# Side-chain replacements in a minibinder against L-rhamnose mutarotase

The target, bacterial L-rhamnose mutarotase: MKRVGFTLKVKPELIEEYKAHHANVWPEMLDALRRHGWHNYTLFMRDDGLLFGYVEVPESFEKALAGMATEEVNARWQAMMAPYFENLSGAYADQSMVQLEEVFHLD

The starting binder, 85 residues long: SKRLERIREKKKETREIVELIIKAMRDTMRKLDENGYDEDKIGYLIYILQRAVLRVKNSPYASEQDKADMKEVTLEVKAAIAFYQ

A model of the two together, with the target as the first chain:
């Protein structure tokens, strides 16, 4: 498994709505994430909307993202969630994640 | 060298991703041809077209074949979207 860290930025005024959507993620979206190898997928958020993602994937994050890109449910989720983010580099969050370098790991 | 091995791995991965995305695009277009208009499938094609364009344009690991294959399917997808609009 490879460890992946990334950031996104949620609009501060929409943080509570963002959280509400993640309290009841669509079962079909969860199934898609599982099919494409997303393990220990955890989102952390600072109180100003800075979002930190952690996930473990079997090969690479690029392949895991490409797998999700084949899913109709992901296209619907990405389109629904796009307005919640600041500073997207493309139209959607899943093409705008700022990947972080791993600088320390302890098993 | 580990740098050359890493580059070769990235190029292989890029080809695999291009093939995966092209297959997904073509499968979706085939289902539209078989079943007619489907709002979710058109929405999917719009979504994936934007991702495919940026990936091809910005990738230092995409071969000339990768670029050519993606360009071909992108034209097919645009035509499919236009037919239903």
């Amino acid at each position: 498994m490879k460890r992946v860290g990334f950031t996104l930025k949620v609009k501060p005024e929409l943080i509570e709505e963002y959280k509400a959507h993640h309290a009841n993620v669509w079962p079909e979206m969860l199934d898609a994430l599982r099919r494409h190898g997303w393990h220990n997928y955890t989102l952390f958020m600072r109180d100003d909307g800075l979002l930190f993602g952690y996930v473990e994937v079997p090969e690479s994050f690029e392949k895991a993202l490409a797998g999700m890109a084949t899913e109709e449910v992901n296209a619907r989720w990405q389109a629904m969630m796009a307005p919640y983010f600041e500073n997207l580099s493309g139209a959607y969050a899943d093409q705008s994640m700022v990947q972080l370098e791993e600088v320390f790991h302890l098993d | 060298s580990k740098r050359l091995e890493r580059i070769r791995e990235k190029k292989k991965e890029t080809r695999e991703i291009v093939e995966l995305i092209i297959k997904a695009m073509r499968d979706t277009m085939r289902k539209l041809d078989e079943n007619g208009y489907d709002e979710d499938k058109i929405g999917y094609l719009i979504y994936i077209l934007q991702r495919a364009v940026l990936r091809v344009k910005n990738s230092p690991y995409a071969s000339e074949q990768d670029k050519a294959d993606m360009k071909e399917v992108t034209l097919e997808v645009k035509a499919a979207i236009a037919f239903y609009q």

The site centres on a mostly helical stretch of the target, where Leu65, Ala66, Ala69 and Thr70 form a largely nonpolar patch. Around it lie the target's charged Glu62, Lys63, Glu72 and Asp94. The binder faces this surface with helices 1 and 2.

All structures and outcomes here come from computation, not experiment. Each step modifies the current lead, the best design so far, and is judged against it.

Step 1. Arg8Lys and Leu20Asn alter helix 1, where Arg8 has no stable target contact and Leu20 rests against the target's Ala66 and Thr70. The variant is dropped, as it is predicted to bind far worse. No reliable pose emerges, but a polar amide plausibly suits this patch less well than leucine.

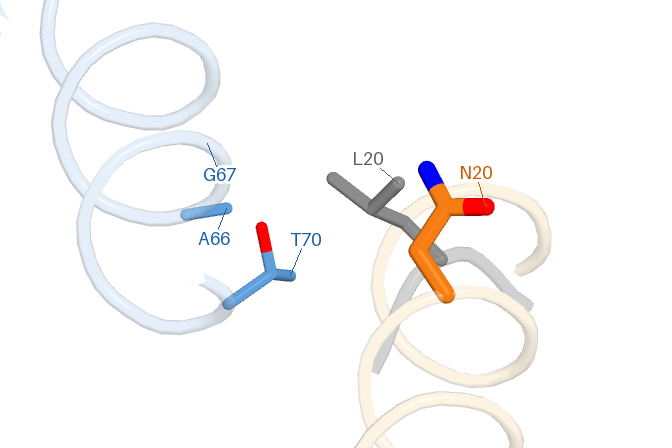
Leu20Asn, with the old side chain gray, the new one orange, and target Ala66, Gly67 and Thr70 blue. Throughout, dashed lines are the polar contacts of just the one model drawn; the discussion ignores those that don't recur across predictions.

Step 2. Leu20Tyr changes the same leucine, while Tyr47His replaces a helix 2 ring that touches the target's Ala69, Ala75, Gln78 and Tyr92 and hydrogen-bonds to its Asn74 and Asp94. Against the current lead, the pair sharply lowers predicted affinity. The binder cannot be placed with confidence. Tyrosine may crowd position 20, or histidine may fall short of Tyr47's partners.

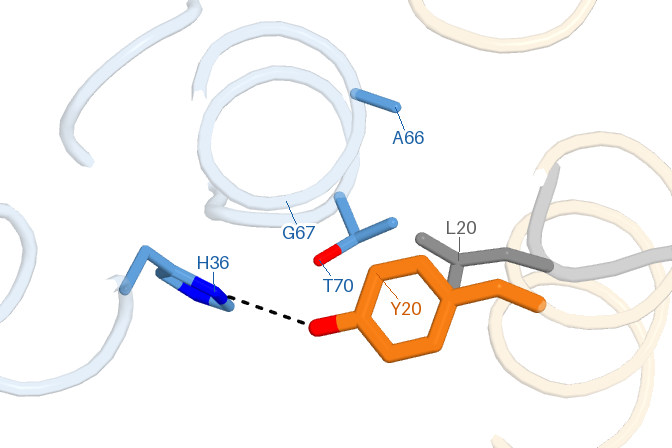
Leu20Tyr beside target His36, Ala66, Gly67 and Thr70.

Step 3. Ile17Thr replaces a helix 1 residue lying against the target's Glu62, Lys63 and Ala66, and Lys41Arg replaces the helix 2 salt-bridge partner of target Glu72. The model estimates greatly diminished binding. The pose is too uncertain to read, though losing isoleucine's nonpolar bulk is a possible cause.

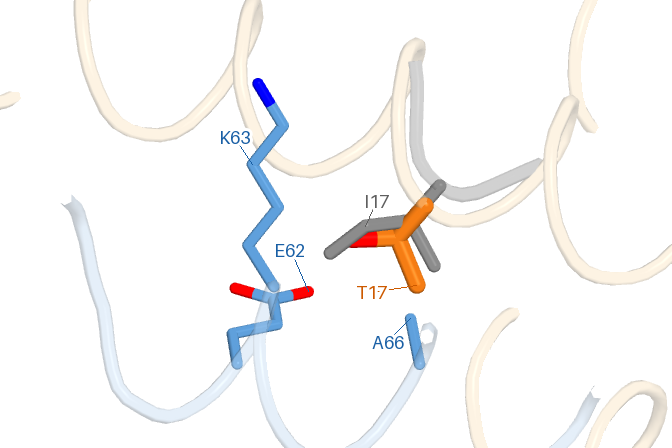
Ile17Thr beside target Glu62, Lys63 and Ala66.

Step 4. Arg6Val changes a helix 1 position outside the interface, and Arg51Phe replaces a helix 2 residue salt-bridged to target Asp94. Bearing both, the binder is predicted to bind much more strongly and becomes the current lead. Val6 makes no lasting contact, whereas Phe51 settles against the target's Leu65, Ala66, Ala69 and Gln95. Covering this nonpolar patch with a ring probably outweighs the lost salt bridge.

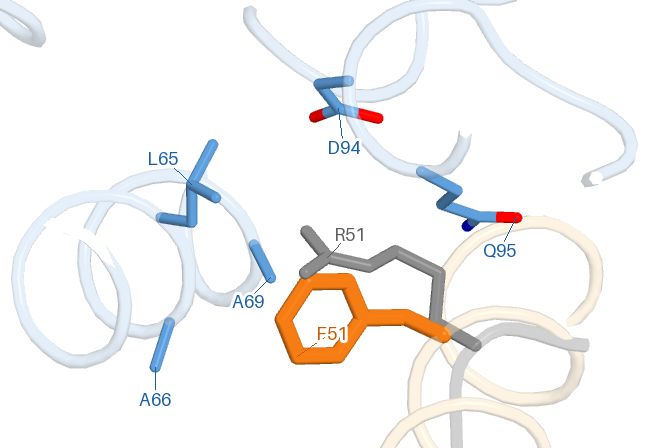
Arg51Phe among target Leu65, Ala66, Ala69, Asp94 and Gln95.

Step 5. Ile21Leu in helix 1 comes with Ile46Glu in helix 2. Ile21 only grazes the target's Ala66 and Ala69, and Ile46 its Tyr92. The computed result is tighter binding, so both carry forward. Leu21 now also brushes target Thr70, Glu46 has no stable partner, and binder Phe51 reaches target Asp94. These small shifts do not clearly explain the gain.

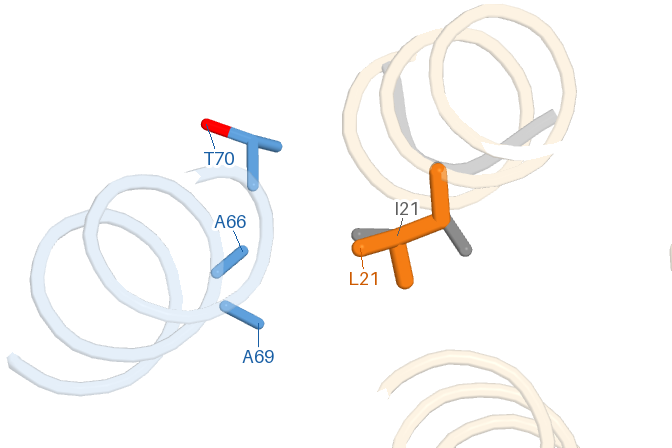
Ile21Leu near target Ala66, Ala69 and Thr70.

Step 6. Glu13Tyr replaces a helix 1 residue that hydrogen-bonds to the target's Ser60, touches its Lys63 and sits near its like-charged Glu62. Lys41Gly replaces the partner of target Glu72. This variant is dropped, with far worse predicted binding. Tyr13 touches the target's Glu59, Ser60 and Lys63 without the hydrogen bond, and Gly41 cannot form a salt bridge. Either loss may matter, as may glycine's tendency to loosen helices.

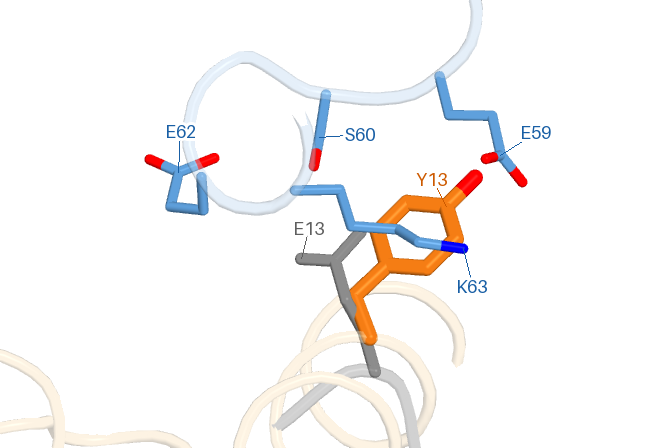
Glu13Tyr beside target Glu59, Ser60, Glu62 and Lys63.

Step 7. Phe51Arg exchanges the ring on the nonpolar patch for the original arginine. Arg55Ile, also in helix 2, replaces a residue hydrogen-bonded to the backbone of target Glu62. Relative to the current lead, predicted affinity falls steeply. Arg51 bonds to the backbone of target Asp94 but leaves target Ala66 and Ala69, while Ile55 makes no lasting contact. Together with step 4, this points to the missing ring.

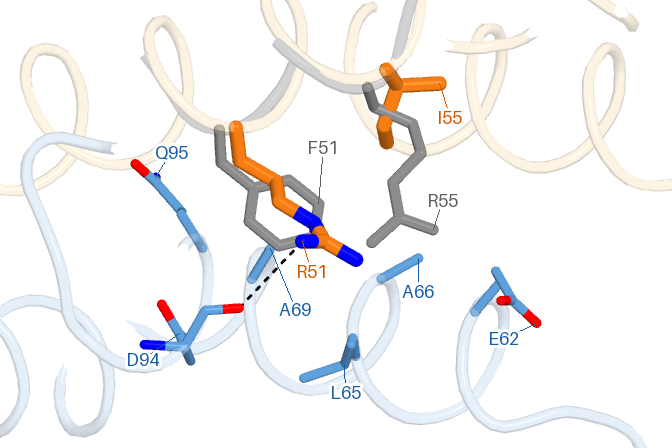
Phe51Arg and Arg55Ile with target Glu62, Leu65, Ala66, Ala69, Asp94 and Gln95.

Step 8. Glu13Val changes the partner of target Ser60, and Ile48Phe enlarges a helix 2 residue that skims target Ala69 and Thr70. The model estimates much weaker binding. Val13 only grazes target Lys63, Phe48 finds no stable contact, and binder Phe51 loses target Asp94 and Gln95. The missing hydrogen bond or a disturbed fit of helix 2 could be responsible.

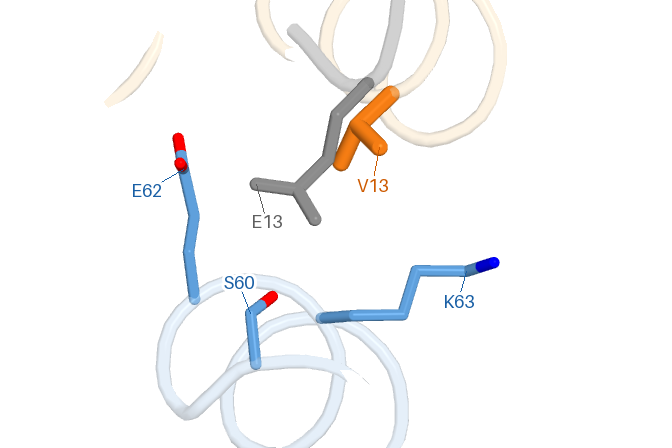
Glu13Val near target Ser60, Glu62 and Lys63.

Step 9. Glu13Trp again replaces the partner of target Ser60, while Glu16Asp shortens a helix 1 residue salt-bridged to target Lys63. With these replacements, the binder is expected to bind far less strongly. Asp16 keeps the bridge, but Trp13 lies against target Ser60 and Lys63 with no hydrogen bond, making position 13 the likelier cause.

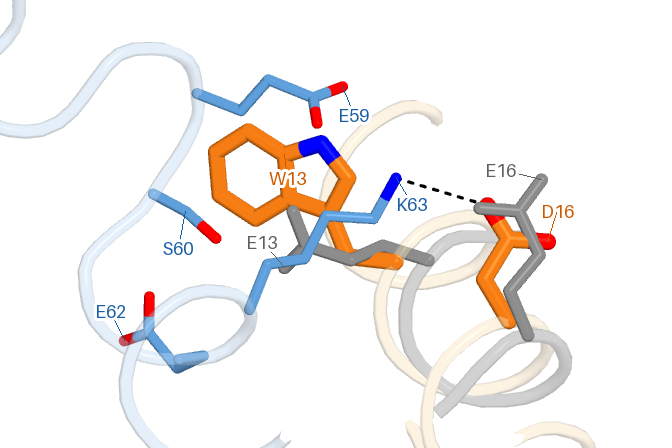
Glu13Trp and Glu16Asp beside target Glu59, Ser60, Glu62 and Lys63.

Step 10. Glu13Lys reverses the charge beside target Ser60. Tyr44Leu replaces a helix 2 ring that spans the target's Thr70, Glu71, Glu72 and Ala75 and hydrogen-bonds to its backbone. The calculation gives much weaker binding. Lys13 pairs with target Glu59, but binder Glu16 loses its bridge to target Lys63, and Leu44 touches only target Thr70 and Glu72. The new salt bridge apparently cannot offset the lost hydrogen bonds and packing.

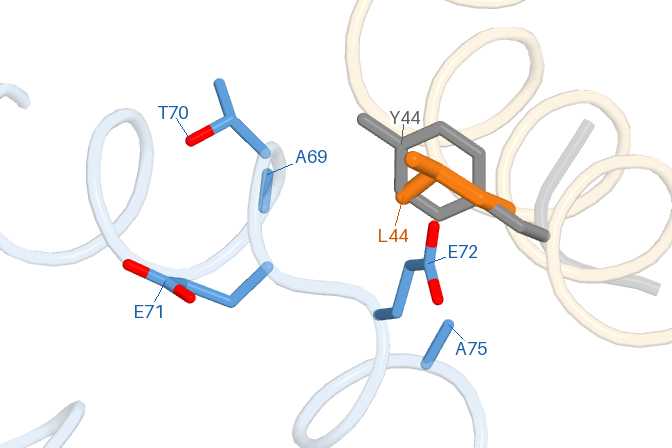
Tyr44Leu beside target Ala69, Thr70, Glu71, Glu72 and Ala75.

Step 11. Tyr47Met replaces the ring bonded to target Asn74 and Asp94, and Ile48Ser changes a residue skimming target Ala69 and Thr70. The variant is discarded, being predicted to bind far worse. Met47 still touches the target's Ala75, Gln78 and Tyr92 but makes neither hydrogen bond. That loss probably outweighs Ser48's new bond to the backbone of target Ala69.

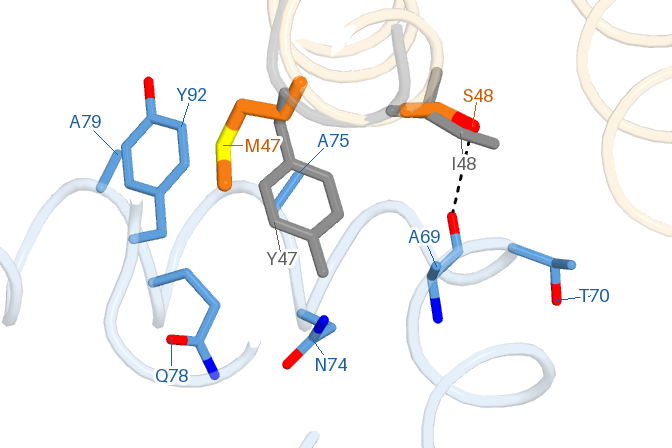
Tyr47Met and Ile48Ser with target Ala69, Thr70, Asn74, Ala75, Gln78 and Tyr92.

Step 12. Asp40Leu changes a helix 2 residue in slight contact with target Arg76, and Tyr47Arg again replaces the partner of target Asn74 and Asp94. With the current lead as the baseline, the pair lowers predicted affinity. Leu40 stays marginal, while Arg47 forms a salt bridge to target Asp94 but loses target Asn74 and Ala69. Charge seems an incomplete substitute for tyrosine's fit.

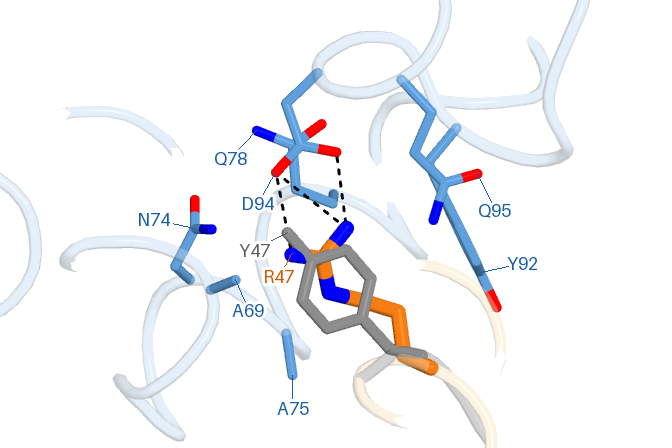
Tyr47Arg among target Ala69, Asn74, Ala75, Gln78, Tyr92 and Asp94.

Step 13. Ile48Ala trims the residue skimming target Ala69 and Thr70, and Arg55Tyr replaces the one bonded to the backbone of target Glu62. The model estimates improved binding, and both join the current lead. Ala48 and Tyr55 touch the target only lightly. Elsewhere, binder Leu21 settles on target Ala66, and binder Tyr44 moves its backbone hydrogen bond from target Thr70 to Ala69. A smaller residue at 48 may let the helices seat better, though neither replacement is tested alone.

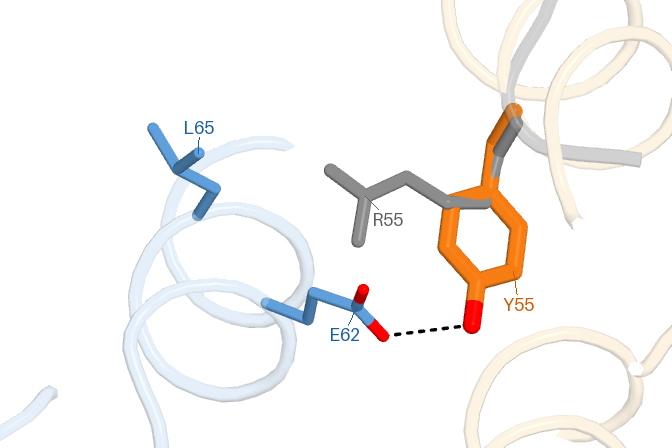
Arg55Tyr near target Glu62 and Leu65.

Step 14. Lys41Arg changes the partner of target Glu72, and Phe51Tyr adds a hydroxyl to the ring on the nonpolar patch. Bearing both, the binder has about the same predicted affinity, so the current lead stays. Tyr51 keeps most of the ring's contacts, losing target Leu65 but adding a backbone hydrogen bond with target Gln95. Arg41 loses the salt bridge, which suggests that the bridge is dispensable or compensated here.

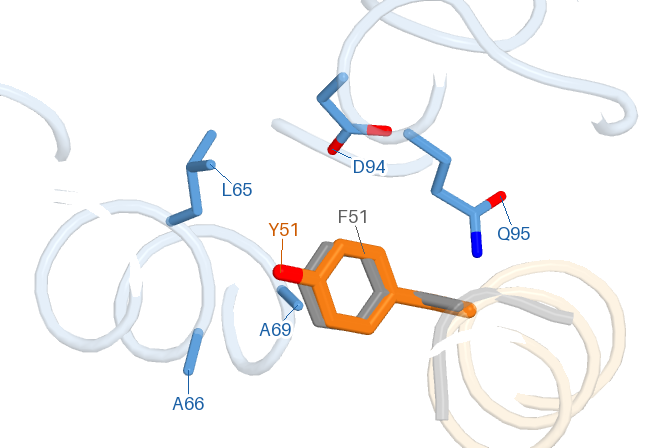
Phe51Tyr among target Leu65, Ala66, Ala69, Asp94 and Gln95.

Step 15. Ile17Tyr enlarges the residue against target Glu62, Lys63 and Ala66, while Phe51Ser shrinks the one covering the nonpolar patch. Computed binding is far weaker. Tyr17 retains only target Ala66, Ser51 only hydrogen-bonds to target Gln95, and binder Glu13 and Glu16 lose their polar partners. Both helices appear to lose their grip.

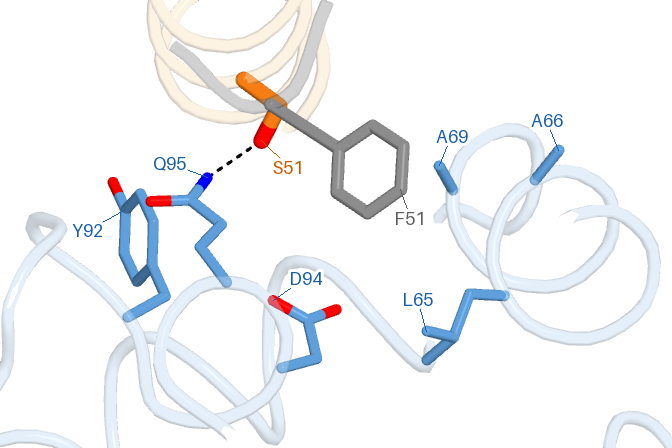
Phe51Ser among target Leu65, Ala66, Ala69, Tyr92, Asp94 and Gln95.

Step 16. Lys41Arg, opposite target Glu72, accompanies Tyr47Lys at the position bonded to target Asn74 and Asp94. The variant is dropped, with far worse binding predicted. Arg41 keeps its salt bridge this time, and Lys47 pairs with target Asp94 but loses target Asn74 and Ala69. As in step 12, a positive charge seems unable to stand in for the ring and hydroxyl.

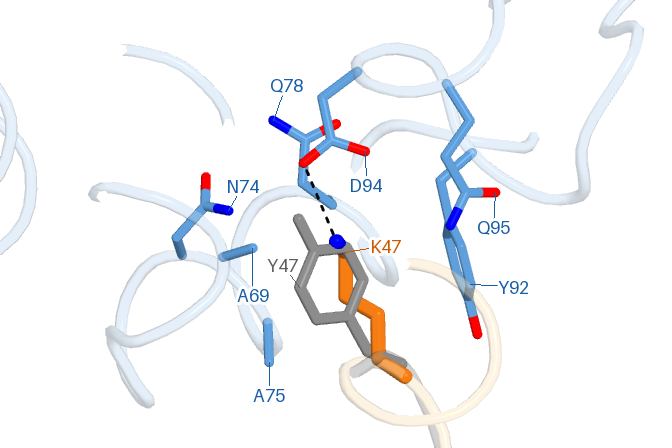
Tyr47Lys among target Ala69, Asn74, Ala75, Gln78, Tyr92 and Asp94.

Step 17. Lys41Asn neutralises the partner of target Glu72, and Tyr44Arg replaces the ring lying along target Ala69 through Glu72. Against the current lead, they greatly lower predicted affinity. Asn41 has no stable contact, while Arg44 bonds to the backbone of target Thr70 and packs only against target Glu72. A backbone bond without the ring's broad contact may be insufficient.

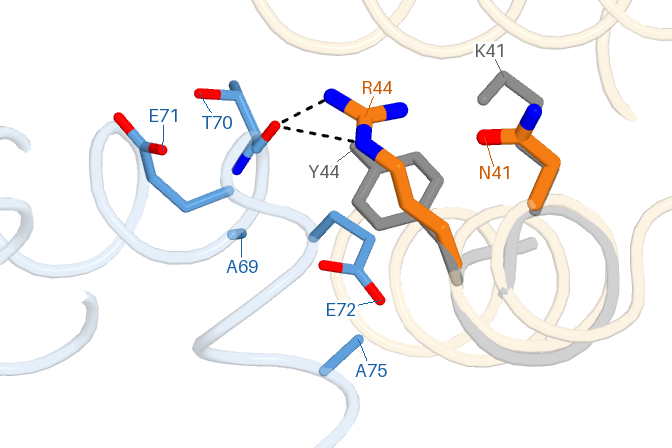
Tyr44Arg and Lys41Asn beside target Ala69, Thr70, Glu71, Glu72 and Ala75.

Step 18. Ser1Asn at the binder's N-terminus and Leu75Arg in helix 3 replace residues with no lasting target contact. Computed binding is essentially unaltered, and the current lead stays. Neither new side chain engages the target, which probably explains the result.

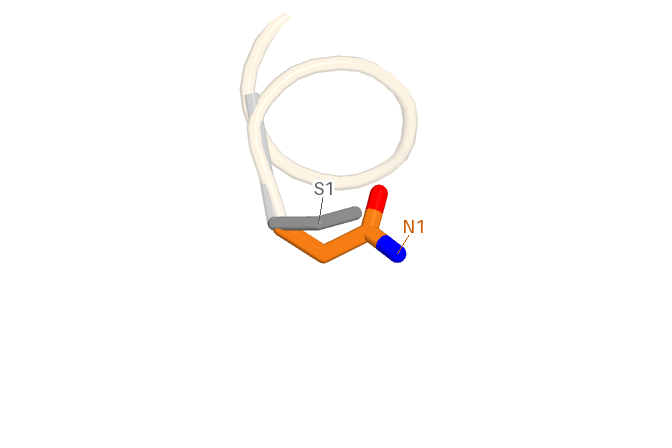
Ser1Asn, with no target residue close enough to draw.

The best design overall comes from step 13. It carries Arg6Val, Ile21Leu, Ile46Glu, Ile48Ala, Arg51Phe and Arg55Tyr, has a confidently modelled interface, and is predicted to bind far better than the start.

Its sequence: SKRLEVIREKKKETREIVELLIKAMRDTMRKLDENGYDEDKIGYLEYALQFAVLYVKNSPYASEQDKADMKEVTLEVKAAIAFYQ

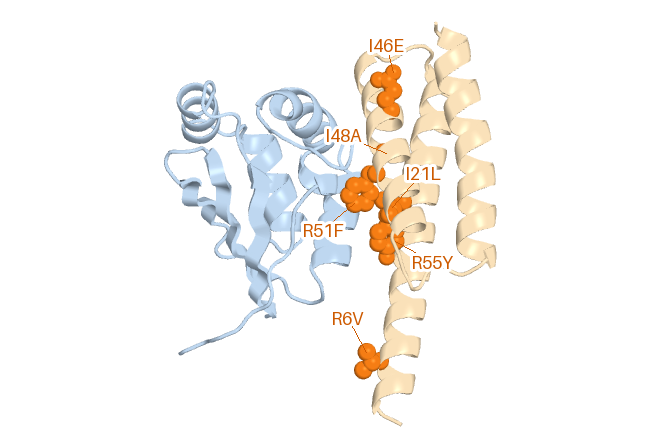
The final complex, with the target pale blue, the binder pale orange, and side chains that differ from the start as orange spheres.

For this target, the predictions favor aromatic anchors on binder helix 2. Position 51 suits phenylalanine, or apparently tyrosine, over the target's Ala66 and Ala69. Binder Tyr47 combines packing with hydrogen bonds to target Asn74 and Asp94, and binder Tyr44 lies along target Ala69 through Glu72 while bonding to the backbone. Beside them, position 48 accommodates a small alanine.

On helix 1, the predictions favor aliphatic Ile17, Leu20 and Leu21 around target Ala66, with Glu13 bonding to target Ser60 and an acidic residue at 16 pairing with target Lys63. Because replacements come in pairs, these individual preferences remain inferences. The modelled results argue against trading the anchor rings for charged, flexible or small side chains, putting polar or bulky aromatic residues at 17 and 20, or giving up Glu13's hydrogen bond for nonpolar contact.